# A nanobody against bis(5'-nucleosyl)-tetraphosphatase [asymmetrical]

The target is bis(5'-nucleosyl)-tetraphosphatase [asymmetrical].

Target sequence: MEKSCGLVVFNKNNILLLKYSNNKEQGEGGHWDFPKGHVEPNETEIETALRELEEETGINQVELVDNFRHSINYTFFRKSKPIPKEVVFFLASTVEKEVRLSHEHIDYAWLSFEEAIAKLTYENARNILKKTIPYIKNH

Starting nanobody, numbered sequentially like the target: QVQLQESGGGLVQPGGSLRLSCAASGFTSSIRFMRWYRQAPGEEREFVAFIYRSAGIINYADSVKGRFTISRDNGKNTLYLQMNSLKPEDTAVYFCVARQPGGGDSWGQGTQVTVSS

The two are predicted to dock like this:
């Protein structure tokens, strides 16, 4: 089991997505997703999400939304072995619009909800974004 | 390198209060997270609380929420844990933990908290 944590980050009504580079020739270049990364030893889930956000984007001024925690579970393959994975997402607002990308990301976008739904590569990430509706509208 | 020293532990009756301190010294300017962990005899280490250096984001374990308060004195590089309404199950060695750049953790030596009638 591998585990990652990330944040759905919004500024007003715009959602932050990152474009991850395609490490191999799997066809199309890159995919769009939320900021996330692997849990390191002795990290809580929220700590991982905050650290990865800052490392990938430079954003470190956020306000966490209470009672938002949702996970994605799937299997991927490494050297023909199936690896189960969990990704836990939290939700946060920010006043920071500037993004300083890490080397592993080739683009970013602040998108309206509808634009982000369309831009996200994977259905499970779209499902996470849909769960944010009650929180973003009340914010 | 970061060095951490806890203090303020002791023996207290149920319902009582204690205030733990953690003094940080050495290369402290890059610390993003400061945390409290605890370990009861025969148990694994348990997360208690963290504070994230920017914006003051704070998180607590469910078992202590509403009773414990983490805070930080930016000018003194000191982390605090105010523990109220203490229960026997809070008995443990409490550790201050800081993560250095590159993912390494620095741990204090711990301070004993004992809650007993």
């Amino acid at each position: 089991m591998e585990k990652s944590c990330g944040l759905v980050v919004f500024n007003k009504n715009n959602i932050l997505l990152l474009k991850y580079s395609n490490n191999k020739e799997q066809g199309e270049g890159g995919h769009w997703d939320f900021p996330k990364g692997h849990v390191e030893p002795n990290e809580t889930e929220i700590e991982t999400a905050l650290r990865e956000l800052e490392e990938e984007t430079g954003i470190n001024q956020v306000e966490l939304v209470d009672n938002f925690r949702h996970s994605i579970n799937y299997t991927f393959f490494r050297k023909s072995k199936p690896i189960p994975k969990e990704v836990v997402f939290f939700l946060a607002s920010t006043v920071e619009k500037e993004v300083r990308l890490s080397h592993e990301h080739i683009d970013y976008a602040w998108l309206s909800f509808e634009e982000a739904i369309a831009k996200l590569t994977y259905e499970n990430a779209r499902n996470i974004l849909k769960k944010t509706i009650p929180y973003i509208k009340n914010h | 390198q970061v060095q951490l020293q806890e203090s303020g532990g002791g023996l207290v009756q149920p319902g009582g209060s204690l205030r733990l301190s953690c003094a940080a010294s050495g290369f402290t300017s890059s610390i993003r997270f400061m945390r409290w962990y605890r370990q009861a005899p025969g148990e694994e280490r348990e997360f208690v609380a963290f504070i994230y250096r920017s914006a003051g984001i704070i998180n607590y374990a469910d078992s202590v929420k509403g009773r414990f308060t983490i805070s930080r004195d930016n000018g003194k590089n000191t982390l605090y844990l105010q523990m109220n309404s203490l229960k026997p199950e809070d008995t443990a060695v409490y550790f201050c933990v800081a993560r250095q750049p590159g993912g390494g953790d620095s741990w204090g030596q711990g301070t004993q908290v004992t809650v007993s009638s």

All structures and binding effects described here are computed predictions, not experimental findings.

## The binder's CDRs and the target's helix

The first mutant carries Phe33→Trp + Gly103→Ala. In the starting design, our initial reference, Phe33 of CDR1 rests against the target's helix at Glu47 and Leu50, while Gly103 of CDR3 grazes the target's Glu40. The mutant is predicted to bind far less well than the reference. It has no reliable modelled position on the target. Tryptophan may be too bulky here, but the two swaps cannot be judged separately.

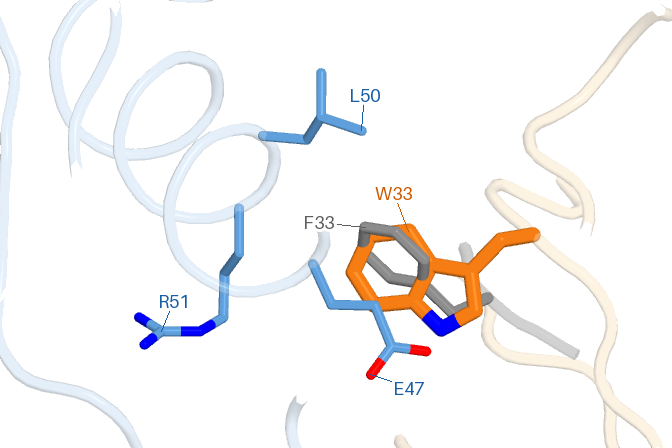
Phe33→Trp near the target's Glu47, Leu50 and Arg51, with the old side chain in gray, the new one in orange and target residues in blue. In every panel, a dashed line is a polar contact in that particular model; a bond that most other predictions lack is treated as absent in the text.

Next comes Arg32→Phe + Phe50→Leu. Arg32 of CDR1 forms a salt bridge with the target's Glu54, and Phe50 of CDR2 covers the target's Ile46, Glu47 and Leu50. Together the swaps are predicted to disfavor binding. The binder's placement becomes uncertain. Losing a positive charge, shrinking a hydrophobic side chain, or both could be responsible.

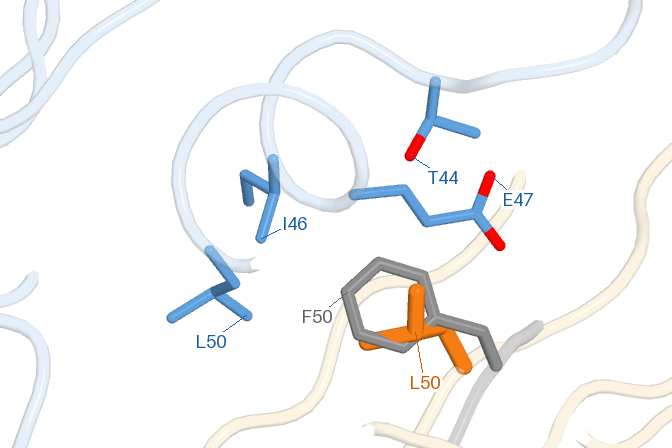
Phe50→Leu beside the target's Thr44, Ile46, Glu47 and Leu50.

Arg32→Ile + Ala55→Asn + Arg99→Lys touches all three CDRs. Arg32 pairs with the target's Glu54, and Ala55 brushes its Gln61 and Val62. Arg99 forms salt bridges with the target's Glu40 and Glu43 and hydrogen-bonds to its Pro41 backbone. The combination sharply reduces predicted affinity. No dependable complex emerges, though isoleucine's inability to pair with a glutamate is one plausible cause.

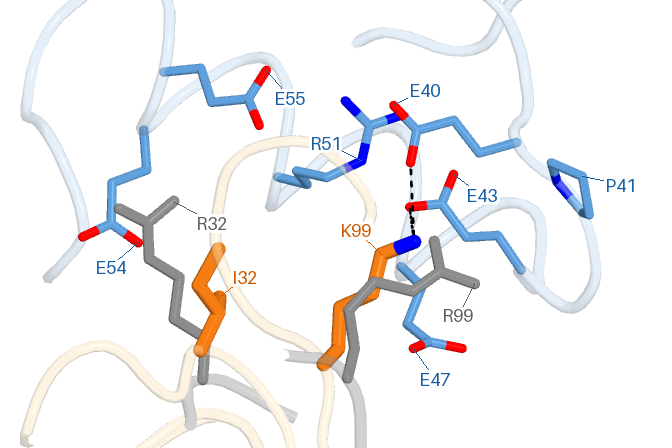
Arg99→Lys and Arg32→Ile with the target's Glu40, Glu43, Glu54 and Glu55.

Arg35→Lys changes a single CDR1 residue, which lies against the target's Glu47 and forms a salt bridge with it. In this mutant, the modelled association is much stronger than in the reference. Lys35 keeps the salt bridge and adds a hydrogen bond to the backbone of the target's Asn42. Its compact amino group probably fits between helix and loop better than arginine's broad guanidinium group. This mutant becomes the reference.

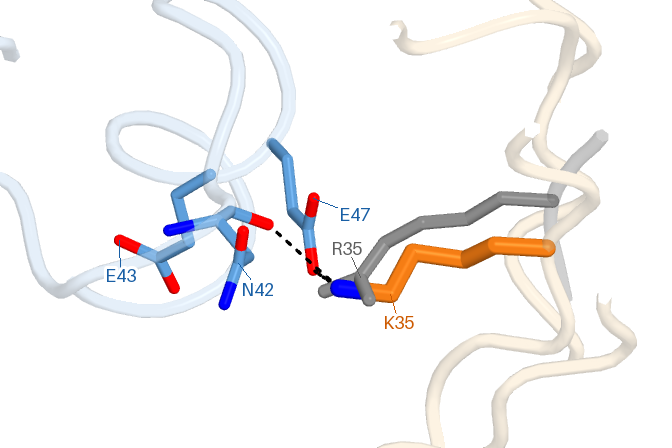
Arg35→Lys among the target's Asn42, Glu43 and Glu47.

The next mutant is Phe33→Leu + Tyr52→Ser + Arg99→Lys. In the new reference, Phe33 touches the target's Glu47, Leu50 and Arg51. Tyr52 of CDR2 lies against the target's Leu50 and Asn60 and hydrogen-bonds to its Glu54, while Arg99 pairs with its Glu40, Glu43 and Glu47. Predicted recognition is far poorer. The model finds no convincing arrangement, perhaps because removing two aromatic rings leaves too little surface against the helix.

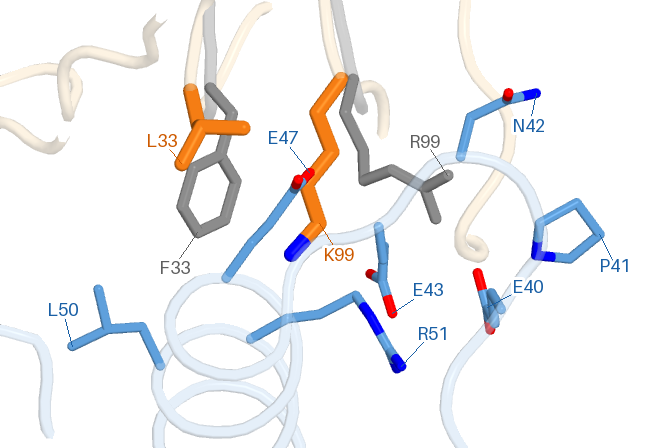
Arg99→Lys and Phe33→Leu, laid onto the reference pose, near the target's Glu40, Glu43, Glu47 and Leu50.

Arg32→Glu + Tyr52→His + Arg99→Lys revisits the Tyr52 and Arg99 contacts just described, along with Arg32, which now pairs with the target's Glu54 and Glu55. These swaps are expected to strongly disfavor complex formation. The binding geometry is unresolved. A carboxylate facing the target's glutamates should be repelled, and histidine may fall short of tyrosine's hydrogen-bond partner.

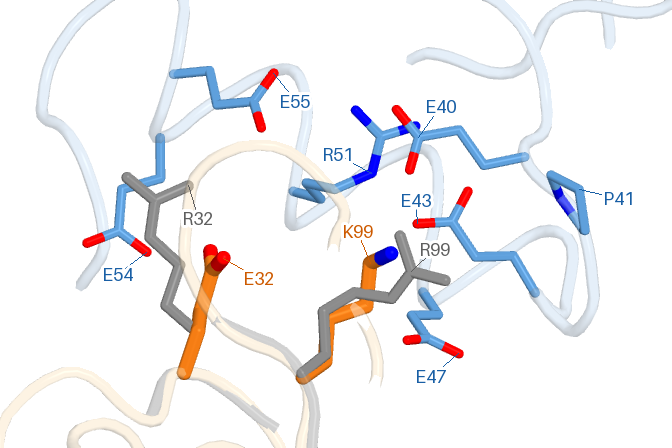
Arg99→Lys and Arg32→Glu, laid onto the reference pose, near the target's Glu40, Glu43, Glu54 and Glu55.

## CDR2 and the target's surface from Leu50 to Leu64

In Lys35→Arg + Ala55→Thr + Ile57→Leu, the first swap restores the starting residue in place of the lysine that links the target's Asn42 and Glu47. Ala55 has no lasting contact, and Ile57 touches the target's Leu50 and Leu64. The mutant is predicted to fall far short of the reference. It cannot be placed with confidence. Since lysine alone made a large predicted difference earlier, its removal probably accounts for much of the loss.

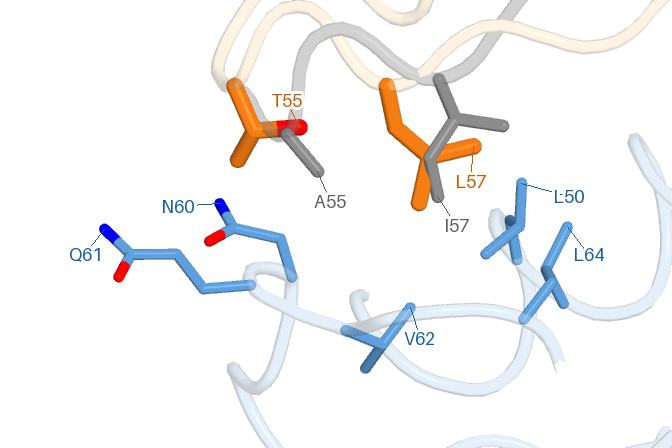
Ile57→Leu and Ala55→Thr near the target's Leu50, Gln61, Val62 and Leu64.

Arg32→Tyr + Ser54→Lys replaces the partner of the target's Glu54 and Glu55, plus a CDR2 serine with no persistent contact in this reference. The pair is predicted to disfavor binding heavily. Tyr32 lies against the target's Arg51, Glu54 and Glu55 but cannot form salt bridges, and Lys54 finds no steady partner. This suggests that covering the acidic patch is no substitute for complementing its charge, although Lys54 may also contribute.

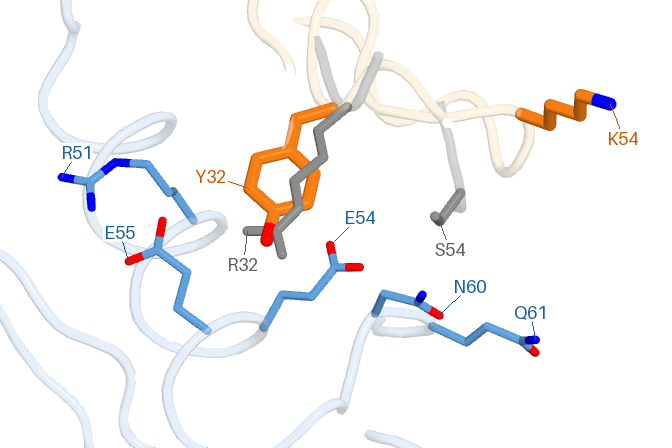
Arg32→Tyr and Ser54→Lys with the target's Arg51, Glu54, Glu55 and Asn60.

Phe33→Tyr + Tyr52→Arg alters two rings that touch the target's Leu50, the second of which also hydrogen-bonds to its Glu54. The swaps greatly reduce predicted affinity. No trustworthy pose results. Both add polarity beside a leucine, which may cost more than any pairing of arginine with the nearby glutamate could return.

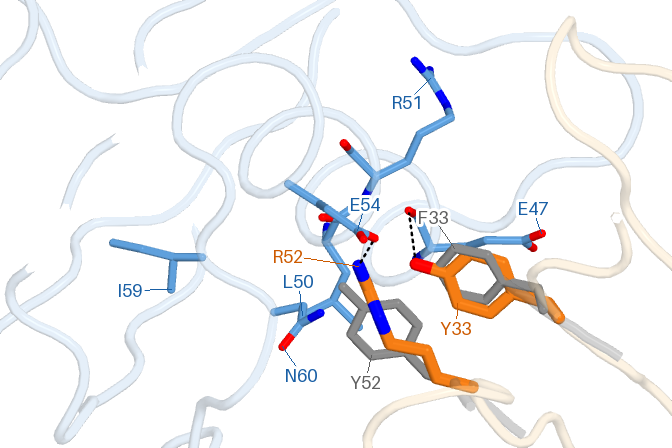
Tyr52→Arg and Phe33→Tyr around the target's Glu47, Leu50, Glu54 and Asn60.

Ser54→Gly + Ala55→Ser changes neighboring CDR2 residues, neither in steady contact with the target. The modelled association is stronger than in the reference. The Gly54 backbone hydrogen-bonds to the target's Gln61. Ser55 leans against that glutamine and bonds to the backbone of the target's Asn60, partly through its own backbone. These small residues apparently let the two loops meet closely, though neither swap is tested alone. Both are carried into the new reference.

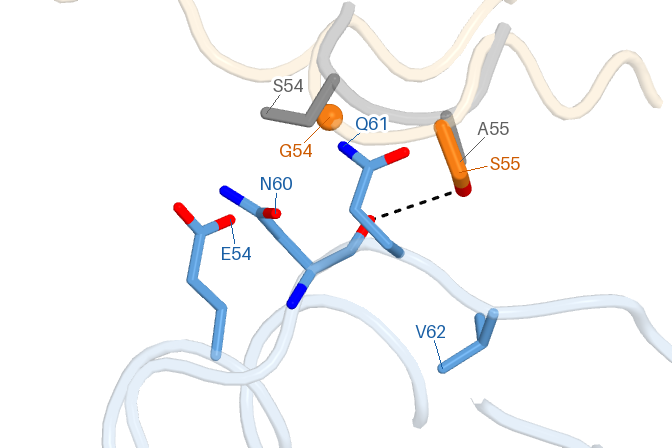
Ala55→Ser and Ser54→Gly beside the target's Asn60, Gln61 and Val62.

Phe50→Ile + Gly54→Ala follows. Phe50 spans the target's Ile46, Glu47 and Leu50, and Gly54 makes the backbone hydrogen bond to its Gln61. Predicted recognition is much poorer. The model cannot settle on an orientation. Branched isoleucine may cover the helix less well than a flat ring, as leucine may have earlier, but an effect of Ala54 cannot be excluded.

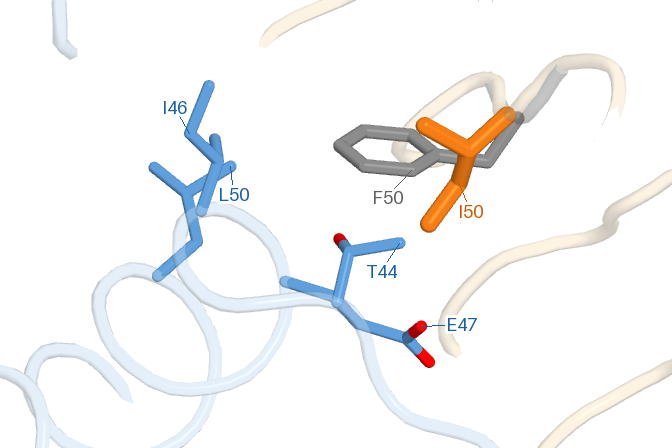
Phe50→Ile, laid onto the reference pose, facing the target's Ile46, Glu47 and Leu50.

## CDR3 and the target's Glu40 to Glu43 loop

In Thr28→Ile + Ile58→Thr + Arg99→Lys, the first two positions have no regular contact with the target. Arg99 here pairs with the target's Glu43 and bonds to its Pro41 backbone, close to the like charge of its Arg51. The swaps likely leave complex formation about unchanged. Ile28 and Thr58 stay out of contact, while Lys99 touches Glu43 and pairs with Glu40. Elsewhere, the binder's Arg32 gains a salt bridge to the target's Glu55, and its Asp105 bonds to the target's Asn42 as its Trp107 loses contact there. The shifts seem to balance, and the reference stays.

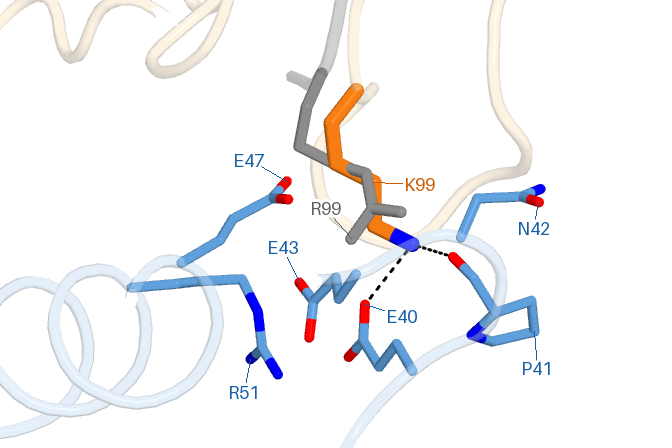
Arg99→Lys near the target's Glu40, Pro41, Asn42 and Glu43.

Arg99→Lys is then made alone, replacing the same link to the target's Pro41 and Glu43. This mutant roughly matches the reference in predicted binding. Lys99 gives up the backbone hydrogen bond but forms salt bridges with the target's Glu40 and Glu43, still near its Arg51. Either positive residue seems to serve, so the earlier losses involving Lys99 probably came from its companion swaps. The reference keeps arginine.

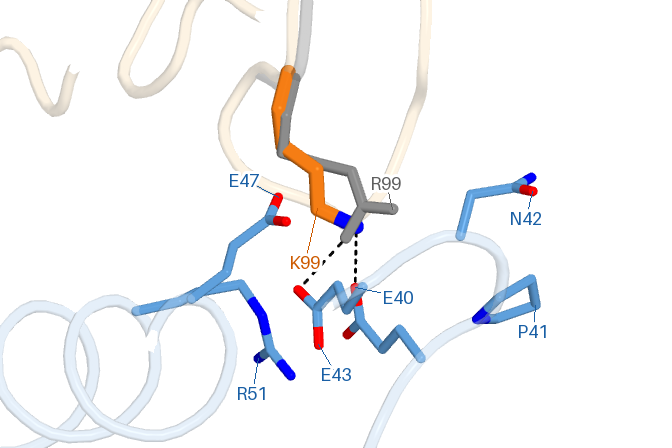
Arg99→Lys with the target's Glu40, Glu43 and Arg51.

## CDR2, CDR1 and the helix around the target's Leu50

Arg53→Met + Gly54→Ser + Ile57→Leu lies wholly within CDR2. Arg53 has no stable contact, Gly54 bonds to the target's Gln61, and Ile57 touches its Leu50, Val62 and Leu64. The combination is predicted to favor binding. Ser54 keeps the Gln61 bond and also lies against the target's Asn60, bonding to its backbone as the binder's Ser55 ceases to do so. Leu57 retains Leu50 and Val62, Met53 remains out of contact, and the binder's Arg32 gains a salt bridge to the target's Glu55.

The loop may simply sit better, but no single swap can be credited. Glycine is evidently not required at position 54, and Leu57 is acceptable despite its earlier appearance in a much weaker prediction. This mutant becomes the reference.

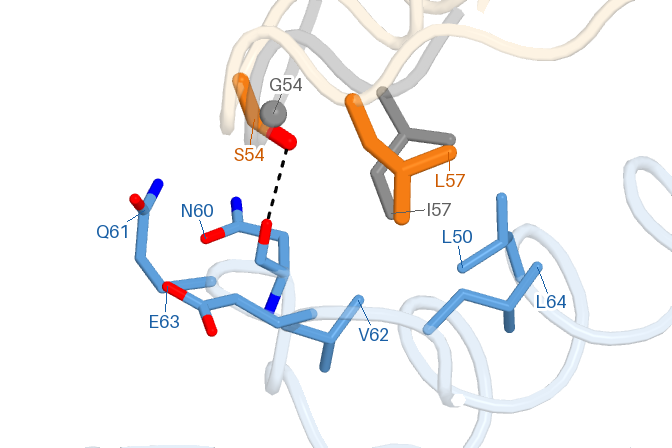
Ile57→Leu and Gly54→Ser beside the target's Leu50, Asn60, Gln61 and Val62.

Phe50→Tyr adds only a hydroxyl to the ring covering the target's Ile46, Glu47 and Leu50. The swap causes a large drop in predicted affinity. Tyr50 touches only Glu47, and the binder's Leu57 loses the target's Leu50 and Val62. The hydroxyl probably cannot be accommodated in this snug, nonpolar spot and displaces the surrounding contacts. With the leucine and isoleucine mutants, this suggests a need for both phenylalanine's shape and its hydrophobicity.

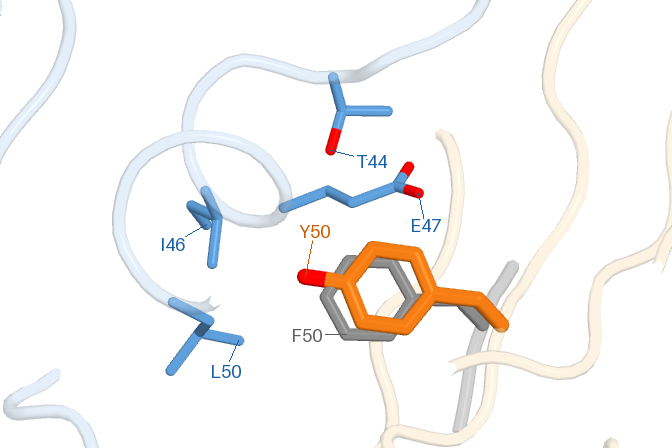
Phe50→Tyr against the target's Thr44, Ile46, Glu47 and Leu50.

Arg32→Ser + Phe33→Trp replaces the arginine paired with the target's Glu54 and Glu55 and the ring resting on its Glu47 and Leu50. The modelled association is far weaker than in the reference. No credible docking arrangement emerges. Lost charge and added bulk are both plausible causes, in line with earlier mutants at these positions.

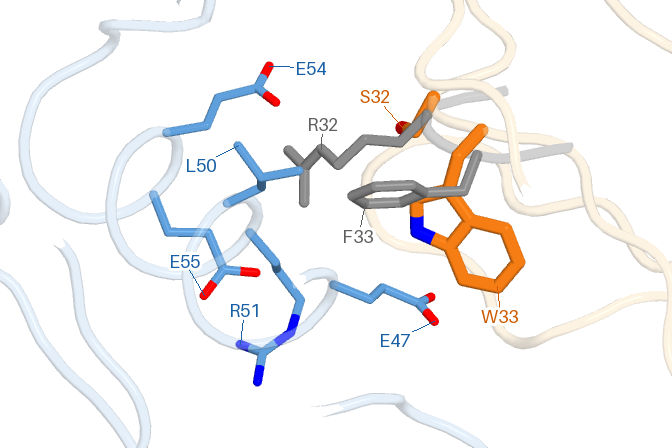
Phe33→Trp and Arg32→Ser, laid onto the reference pose, near the target's Glu47, Leu50, Glu54 and Glu55.

## The whole interface

The best design is the reference established by Arg53→Met + Gly54→Ser + Ile57→Leu. It differs from the start by Arg35→Lys + Arg53→Met + Ala55→Ser + Ile57→Leu, position 54 having returned to serine. Its interface is modelled with confidence, and it is predicted to bind far better than the starting nanobody.

Final sequence: QVQLQESGGGLVQPGGSLRLSCAASGFTSSIRFMKWYRQAPGEEREFVAFIYMSSGLINYADSVKGRFTISRDNGKNTLYLQMNSLKPEDTAVYFCVARQPGGGDSWGQGTQVTVSS

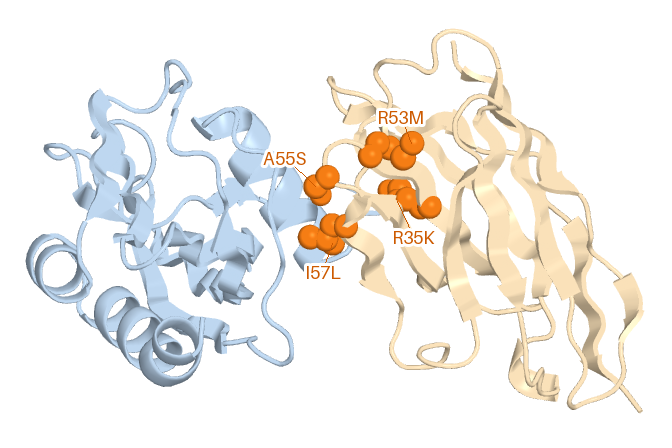
The final complex, with the target in pale blue, the binder in pale orange and the side chains that differ from the start as orange spheres.

The predictions favor positive side chains facing the target's glutamates. Binder position 35 prefers lysine, which reaches both Glu47 and the Asn42 backbone. Position 99 accepts arginine or lysine opposite Glu40 and Glu43. Arg32 complements Glu54 and Glu55, and every mutant replacing it fares worse, though always with other swaps present.

Around the target's Leu50, the predictions favor the binder's Phe33, Phe50 and Tyr52, with leucine or isoleucine at 57. Small residues at binder positions 54 and 55, serine at both in the best design, suit the target's Asn60 and Gln61. The framework's Tyr37 and Trp107 meet the target's Asn42, and its Phe47 meets Thr44, but these positions remain untested.

The clearest things to avoid in the binder are tyrosine at 50 and arginine at 35. On the less direct evidence of combined swaps, the predictions also discourage removing the positive charge at 32 or changing the size or polarity of the rings at 33, 50 and 52.